Interviewer: The target is the UPF0125 protein JSR36_01940 from Pseudomonadota: MSGAPDKGCTVAYATPGRQFLWPLRLPAGASIGDALAAARAQAGDAGEAVPWDRALVGIFGQVRRRSDGFADGDRIEIYRPLAHDPRERRREQVARARRAGRGG

The starting design is a 66-residue minibinder: MVTVRVTGIDKDGNEFTLTARVPEEEVDDTAERLVKILKEQGFPEIVVSALFEDGTLELFRVEAVQ

Backbone model:
Amino acid sequence: MSGAPDKGCTVAYATPGRQFLWPLRLPAGASIGDALAAARAQAGDAGEAVPWDRALVGIFGQVRRRSDGFADGDRIEIYRPLAHDPRERRREQVARARRAGRGG
Amino acid sequence: MVTVRVTGIDKDGNEFTLTARVPEEEVDDTAERLVKILKEQGFPEIVVSALFEDGTLELFRVEAVQ
């Protein structure tokens, strides 16, 4: 058997029209920063708009430092900066409703 | 039912989380209301995390108006 057991996580980033999920397997001692780097490498050009370096990140709504660890199965959340533009917020609601309401 | 988590981060980095479990159609209104509460309490940064039953995510940061 290979060495110590790895752990899994999913790095997530969402915009009104699409979302990105990067499932990863990493060494047991990996940090959130390690997960972000691995997700960025997997994403390539598709992740160009993701604010990998400057965004707040967290796990289940709790903000974390990139030096923090994570548990097997955690979702590492990249929080999209949202401007205080009412038109932008309304557009987000419409885009999500269209996505959520697609029935068939 | 969707769990909406809204966390305020103060200037010292301390966190305060409000949590609500609501039907999907109430998520946007609930998140907006909880964000407003934390803005009124003076939090300069606020994050929202919600996972809908269909796997859709809302993950965003709101900066309080200066």
């Amino acid at each position: 058997m290979s060495g110590a057991p790895d752990k899994g996580c999913t790095v997530a980033y969402a915009t009104p029209g699409r979302q990105f999920l990067w499932p990863l397997r990493l060494p047991a001692g990996a940090s959130i920063g390690d997960a972000l780097a691995a997700a960025r490498a997997q994403a390539g050009d598709a992740g160009e708009a993701v604010p990998w370096d400057r965004a707040l990140v967290g796990i289940f709504g709790q903000v974390r430092r990139r030096s923090d660890g994570f548990a097997d199965g955690d979702r590492i959340e990249i929080y999209r900066p949202l401007a205080h533009d009412p038109r932008e917020r309304r557009r987000e609601q419409v885009a999500r409703a269209r996505r959520a309401g697609r029935g068939g | 039912m969707v769990t909406v988590r809204v966390t305020g981060i103060d200037k010292d980095g301390n966190e305060f989380t409000l949590t609500a479990r609501v039907p999907e159609e109430e998520v946007d209104d609930t998140a907006e209301r909880l964000v407003k509460i934390l803005k009124e309490q003076g939090f300069p940064e606020i994050v929202v995390s919600a996972l809908f039953e269909d796997g859709t995510l809302e993950l965003f940061r709101v900066e309080a108006v200066q």

How does it sit?

Designer: All structures and binding effects here come from computation, not measurement. The binder's fourth strand forms backbone hydrogen bonds to target Q19, R80 and L82. Binder V47 and L59 rest against target Y79, while binder D28 and E58 form salt bridges with target R96. This design is our initial baseline.

Interviewer: Is S49P+T56S+R61Q an upgrade?

Designer: No, a large predicted downgrade, with no reliable docking. Binder S49 normally hydrogen-bonds to target E77. Proline removes that hydroxyl and suits strands poorly, but any of the three substitutions could be responsible.

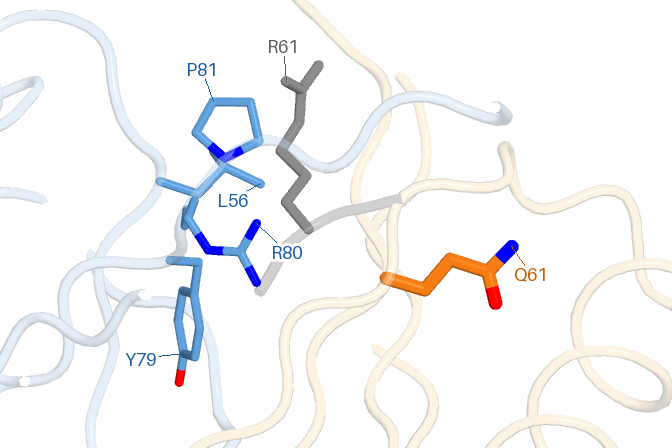
R61Q overlaid on the baseline pose near target L56, Y79, R80 and P81, with the old side chain gray, the new orange and target residues blue. In every panel, a dashed line is a polar contact in that particular model; the text goes by what most predictions agree on, which may be fewer bonds.

Interviewer: Weaker or stronger with E15V?

Designer: Weaker, as modelled. The binder's glutamate lies against target V63 and hydrogen-bonds to its backbone. Valine, short and nonpolar, cannot make that bond and only grazes the loop.

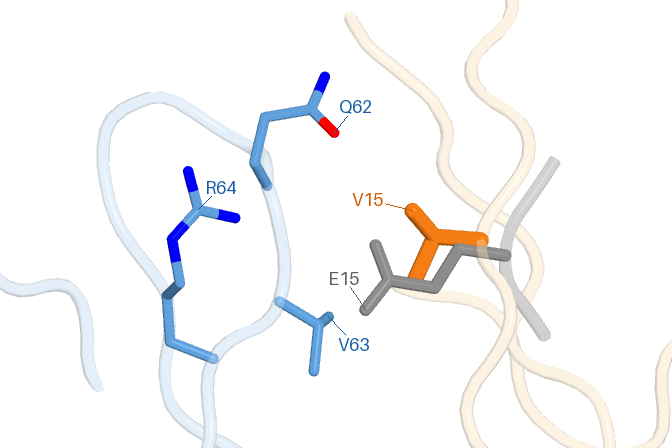
E15V beside target Q62, V63 and R64.

Interviewer: Which way does binding move with D28Y+V47L+A64Q?

Designer: Sharply downward in the prediction, leaving no trustworthy pose. Tyrosine lacks the charge that pairs binder D28 with target R96, and leucine reshapes the contact with target V63 and Y79. Their effects cannot be separated.

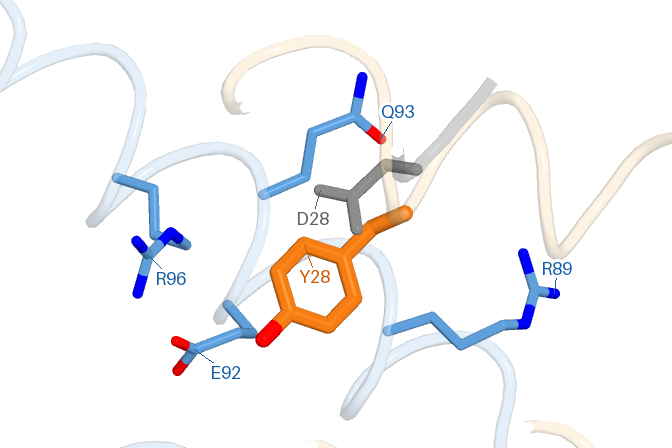
D28Y near target R89, E92, Q93 and R96.

Interviewer: Does E58D make the binder less effective?

Designer: Yes, it is predicted to. Binder position 58 trades its packing and salt bridge with target R96 for a hydrogen bond to Q93. Aspartate keeps the charge but is one carbon shorter, apparently too short here.

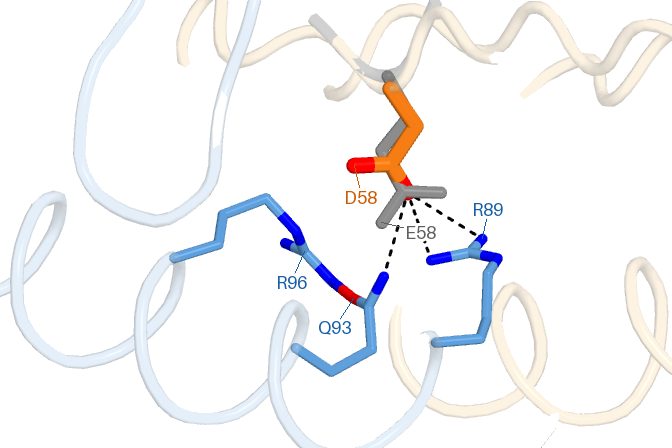
E58D with target R89, Q93 and R96.

Interviewer: Should V47I keep, gain or lose binding?

Designer: It is likely to lose a great deal, and no dependable pose emerges. The binder's valine nestles against target V63 and Y79. Isoleucine adds just one carbon, which suggests a tight space.

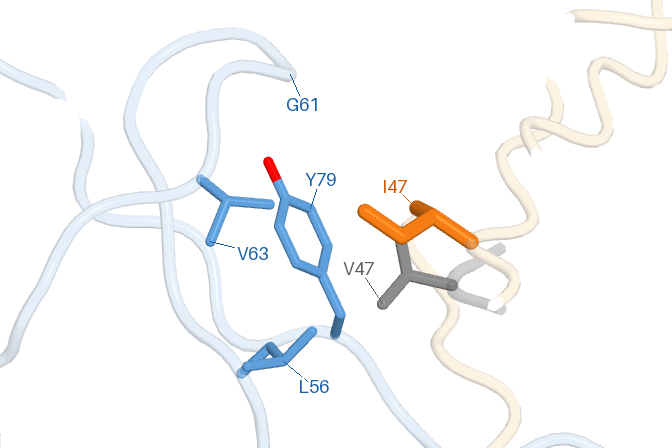
V47I among target L56, G61, V63 and Y79.

Interviewer: Is R61A an upgrade?

Designer: Yes, a predicted upgrade, and it becomes the baseline. Alanine retains the backbone bonds to target R80 and L82. The arginine's contact with target L56 disappears, and binder V47 now touches L56. Removing the long side chain may let the surfaces settle together.

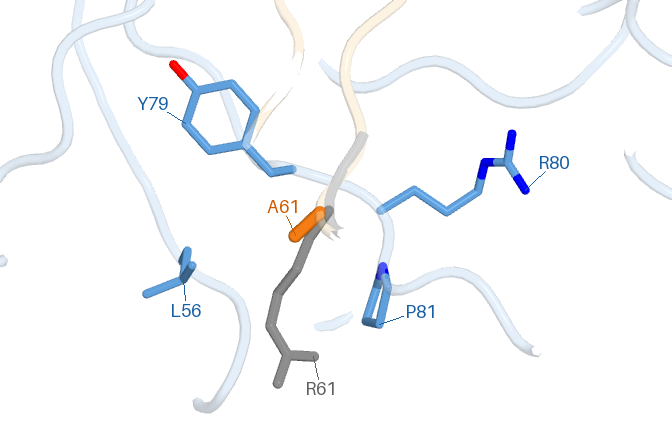
R61A near target L56, Y79, R80 and P81.

Interviewer: Weaker or stronger with F52Y+D54N+L59R?

Designer: Predicted to be much weaker, without a convincing placement. Binder L59 sits against target A12, E77 and Y79, where a long, charged arginine may fit badly. The other two substitutions could also contribute.

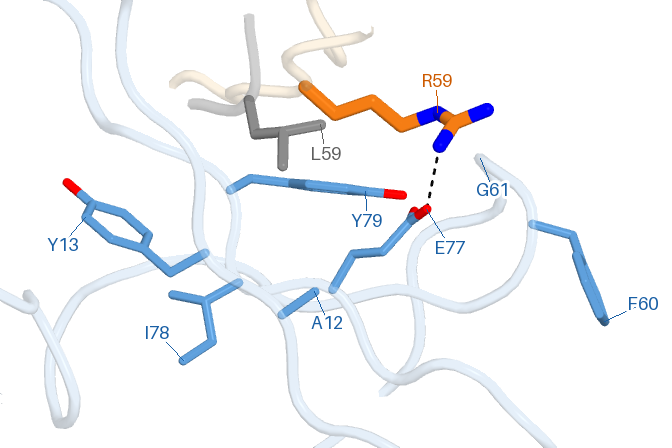
L59R facing target A12, E77 and Y79.

Interviewer: In which direction does A64P take binding?

Designer: Downward, by the prediction. Neither residue holds a steady target contact at this binder loop position. Elsewhere, binder D28 loses touch with target Q93, but the contacts offer no clear explanation.

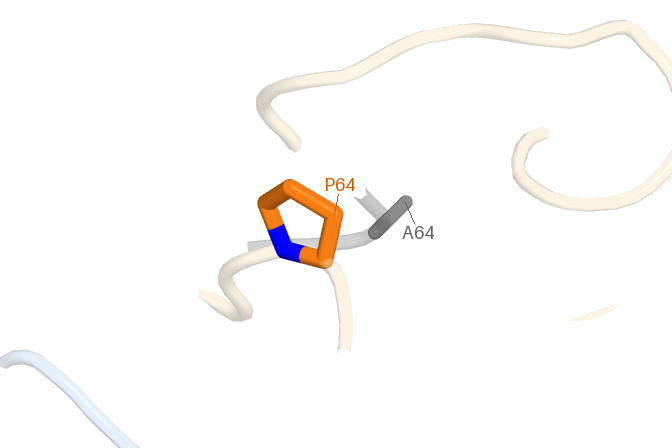
A64P, with the old binder overlaid on the new pose and no target residue close enough to draw.

Interviewer: Does F60Y leave the binder less effective?

Designer: No, about equally effective as modelled, so the baseline stays. Both rings lie against target R80, L82 and R89. Tyrosine's added hydrogen bond to R89 brings no evident benefit, perhaps because water competes for it.

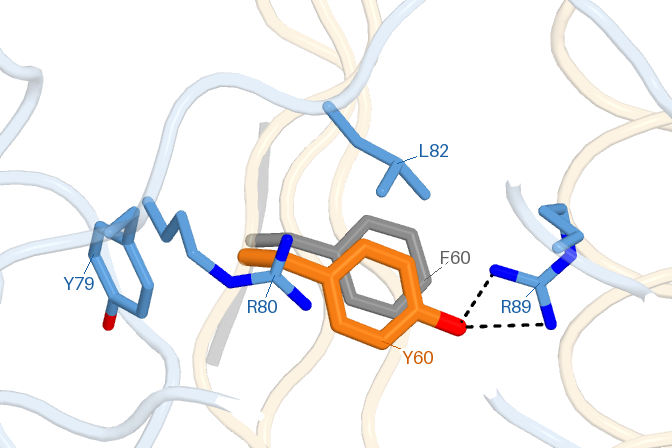
F60Y against target Y79, R80, L82 and R89.

Interviewer: Is V47L+V48E+L59Y expected to keep, gain or lose binding?

Designer: To lose heavily, with no credible pose. It enlarges two binder residues that press on target Y79 and adds a charge at one that skims it. Crowding is plausible, though no single substitution is isolated.

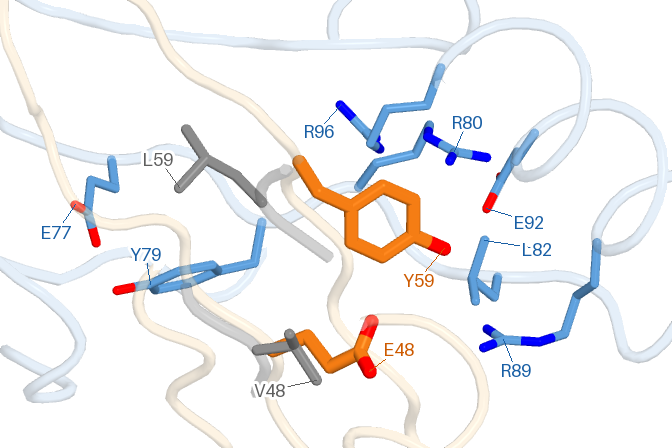
L59Y and V48E overlaid on the baseline pose, near target E77, Y79, R80 and L82.

Interviewer: Is E63P an upgrade?

Designer: No, a predicted downgrade. The binder's glutamate has no steady partner, whereas proline touches target L82. Proline also restricts the backbone, which may strain the end of the pairing strand.

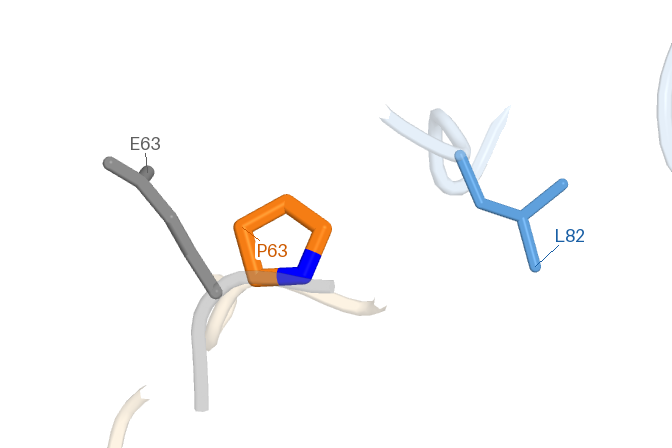
E63P beside target L82.

Interviewer: Weaker or stronger with E25D+E45A+V47A?

Designer: Weaker, in the model. Binder position 45 nearly lets go of target L56, and position 47 keeps Y79 but loses L56 and V63. Binder F52 also leaves target R96, while position 25 has no steady contact either way. Thinner packing probably matters, though the blame cannot be divided.

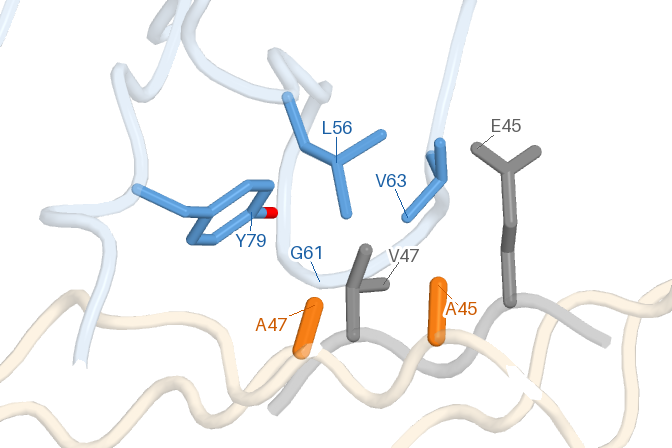
V47A and E45A near target L56, G61, V63 and Y79.

Interviewer: Which way does binding go with T7S+E58D+F60Y?

Designer: Upward, as predicted, making this the baseline. Binder S7 preserves the hydrogen bond to target G61's backbone, Y60 rests on target R80 and L82, and binder E15 gains contact with target Q62. Shortening binder E58 gives up the salt bridge to target R96 but may relieve repulsion from target E92. Alone, on earlier baselines, E58D fares worse and F60Y is neutral, so credit belongs to the combination.

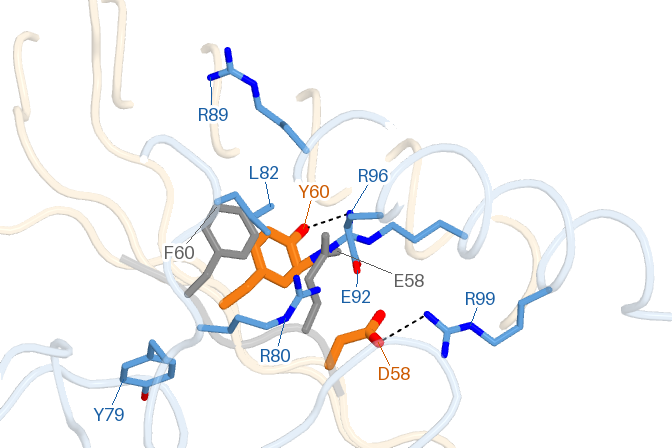
F60Y and E58D near target R80, L82, R89, E92 and R96.

Interviewer: Does R5T make the binder less effective?

Designer: Yes, far less by prediction. The arginine only brushes target F60 and G61, and threonine sits against G61. Binder D58 and L59 gain bonds to target R80, but binder S7 and E15 lose their hydrogen bonds to the target's G61 and V63. Loosening that loop seems to outweigh the gains.

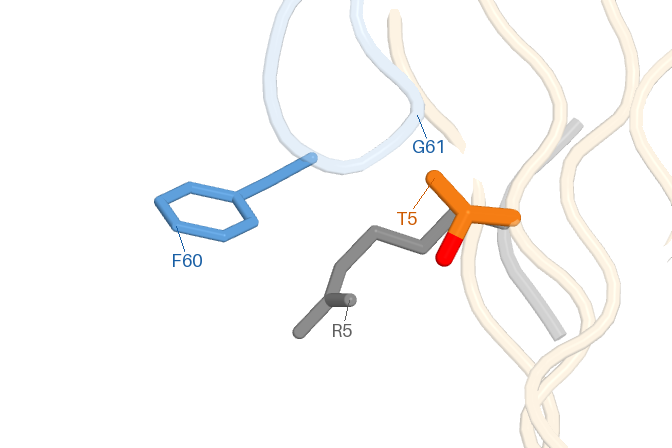
R5T beside target F60 and G61.

Interviewer: On this baseline, should E63P keep, gain or lose binding?

Designer: It is likely to lose, this time by a lot. The glutamate grazes target H84, while proline contacts both L82 and H84. Again, extra contact may not repay a constrained backbone.

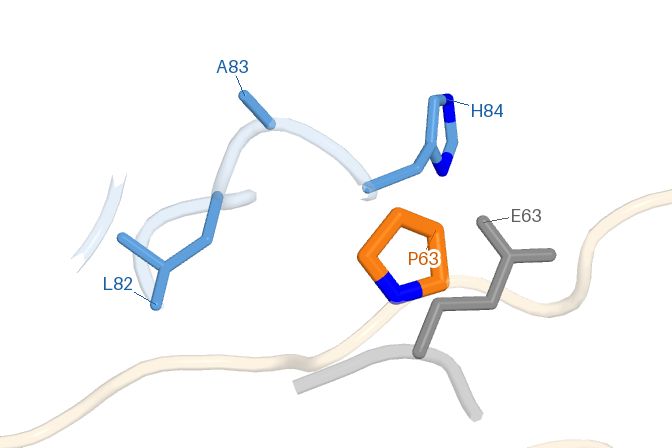
E63P near target L82, A83 and H84.

Interviewer: Is R5T+Q41N+E63P an upgrade?

Designer: No, a large computed downgrade. Binder T5 and P63 make the same contacts as they do singly, and position 41 has no steady partner. Binder S7 gains a bond to target V63's backbone and D58 pairs with target R80, yet binder E15 loses its hold on target Q62 and V63.

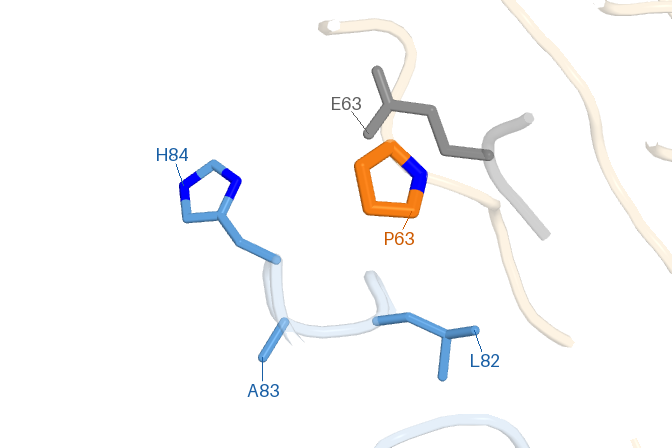
E63P in this triple mutant, beside target L82, A83 and H84.

Interviewer: Weaker or stronger with R5T+E63P+A64P?

Designer: Much weaker, as modelled. Binder T5 meets target G61, P63 meets L82 and H84, and P64 finds no steady partner. Despite new bonds to target R80, binder E15 releases target Q62 and V63. Every mutant with R5T loses E15's hydrogen bond, suggesting that the arginine supports it indirectly.

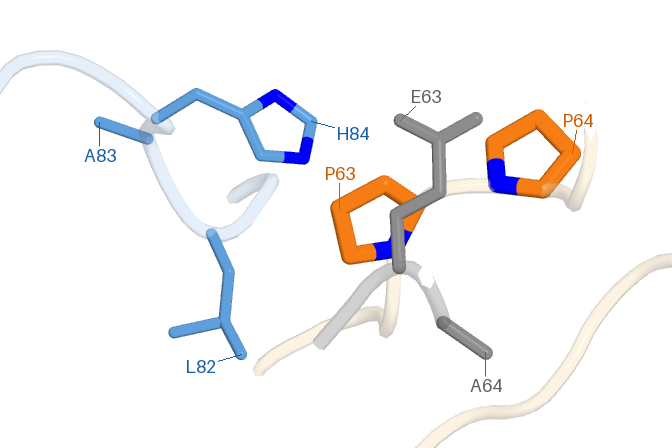
E63P and A64P near target L82, A83 and H84.

Interviewer: Which design comes out best overall?

Designer: The one carrying T7S+E58D+F60Y+R61A, with a confidently modelled interface and far better predicted binding than the start: MVTVRVSGIDKDGNEFTLTARVPEEEVDDTAERLVKILKEQGFPEIVVSALFEDGTLDLYAVEAVQ

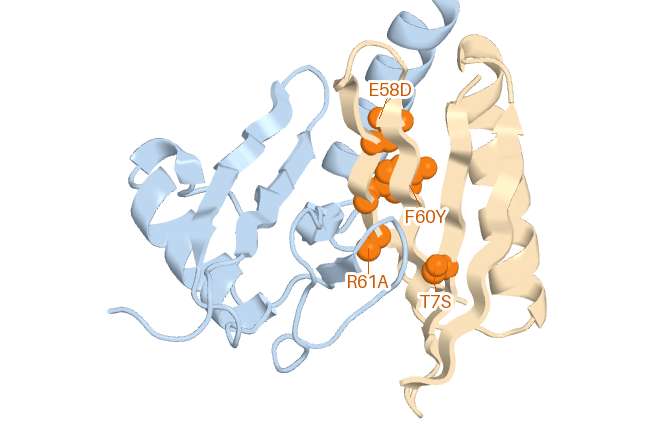
The final complex, target pale blue and binder pale orange, with side chains that differ from the start as orange spheres.

Interviewer: What does this target want from a binder?

Designer: The predictions favor a strand that pairs with target R80 and L82 through binder positions 59 and 61, with small alanine preferred over arginine at 61. At binder 60, either phenylalanine or tyrosine serves. Binder V47 suits target L56, V63 and Y79, and L59 suits A12, E77 and Y79. Bulkier replacements fare badly, though only V47I is tested alone.

They also favor holding the target's G61–R64 loop with a hydroxyl at binder 7 and glutamate at 15, with R5 retained nearby. The best design keeps binder S49 bonded to target E77 and binder D28 paired with target R96, though neither is tested separately. The predictions argue against proline at binder 63 or 64, and against assuming that an added contact means a better design.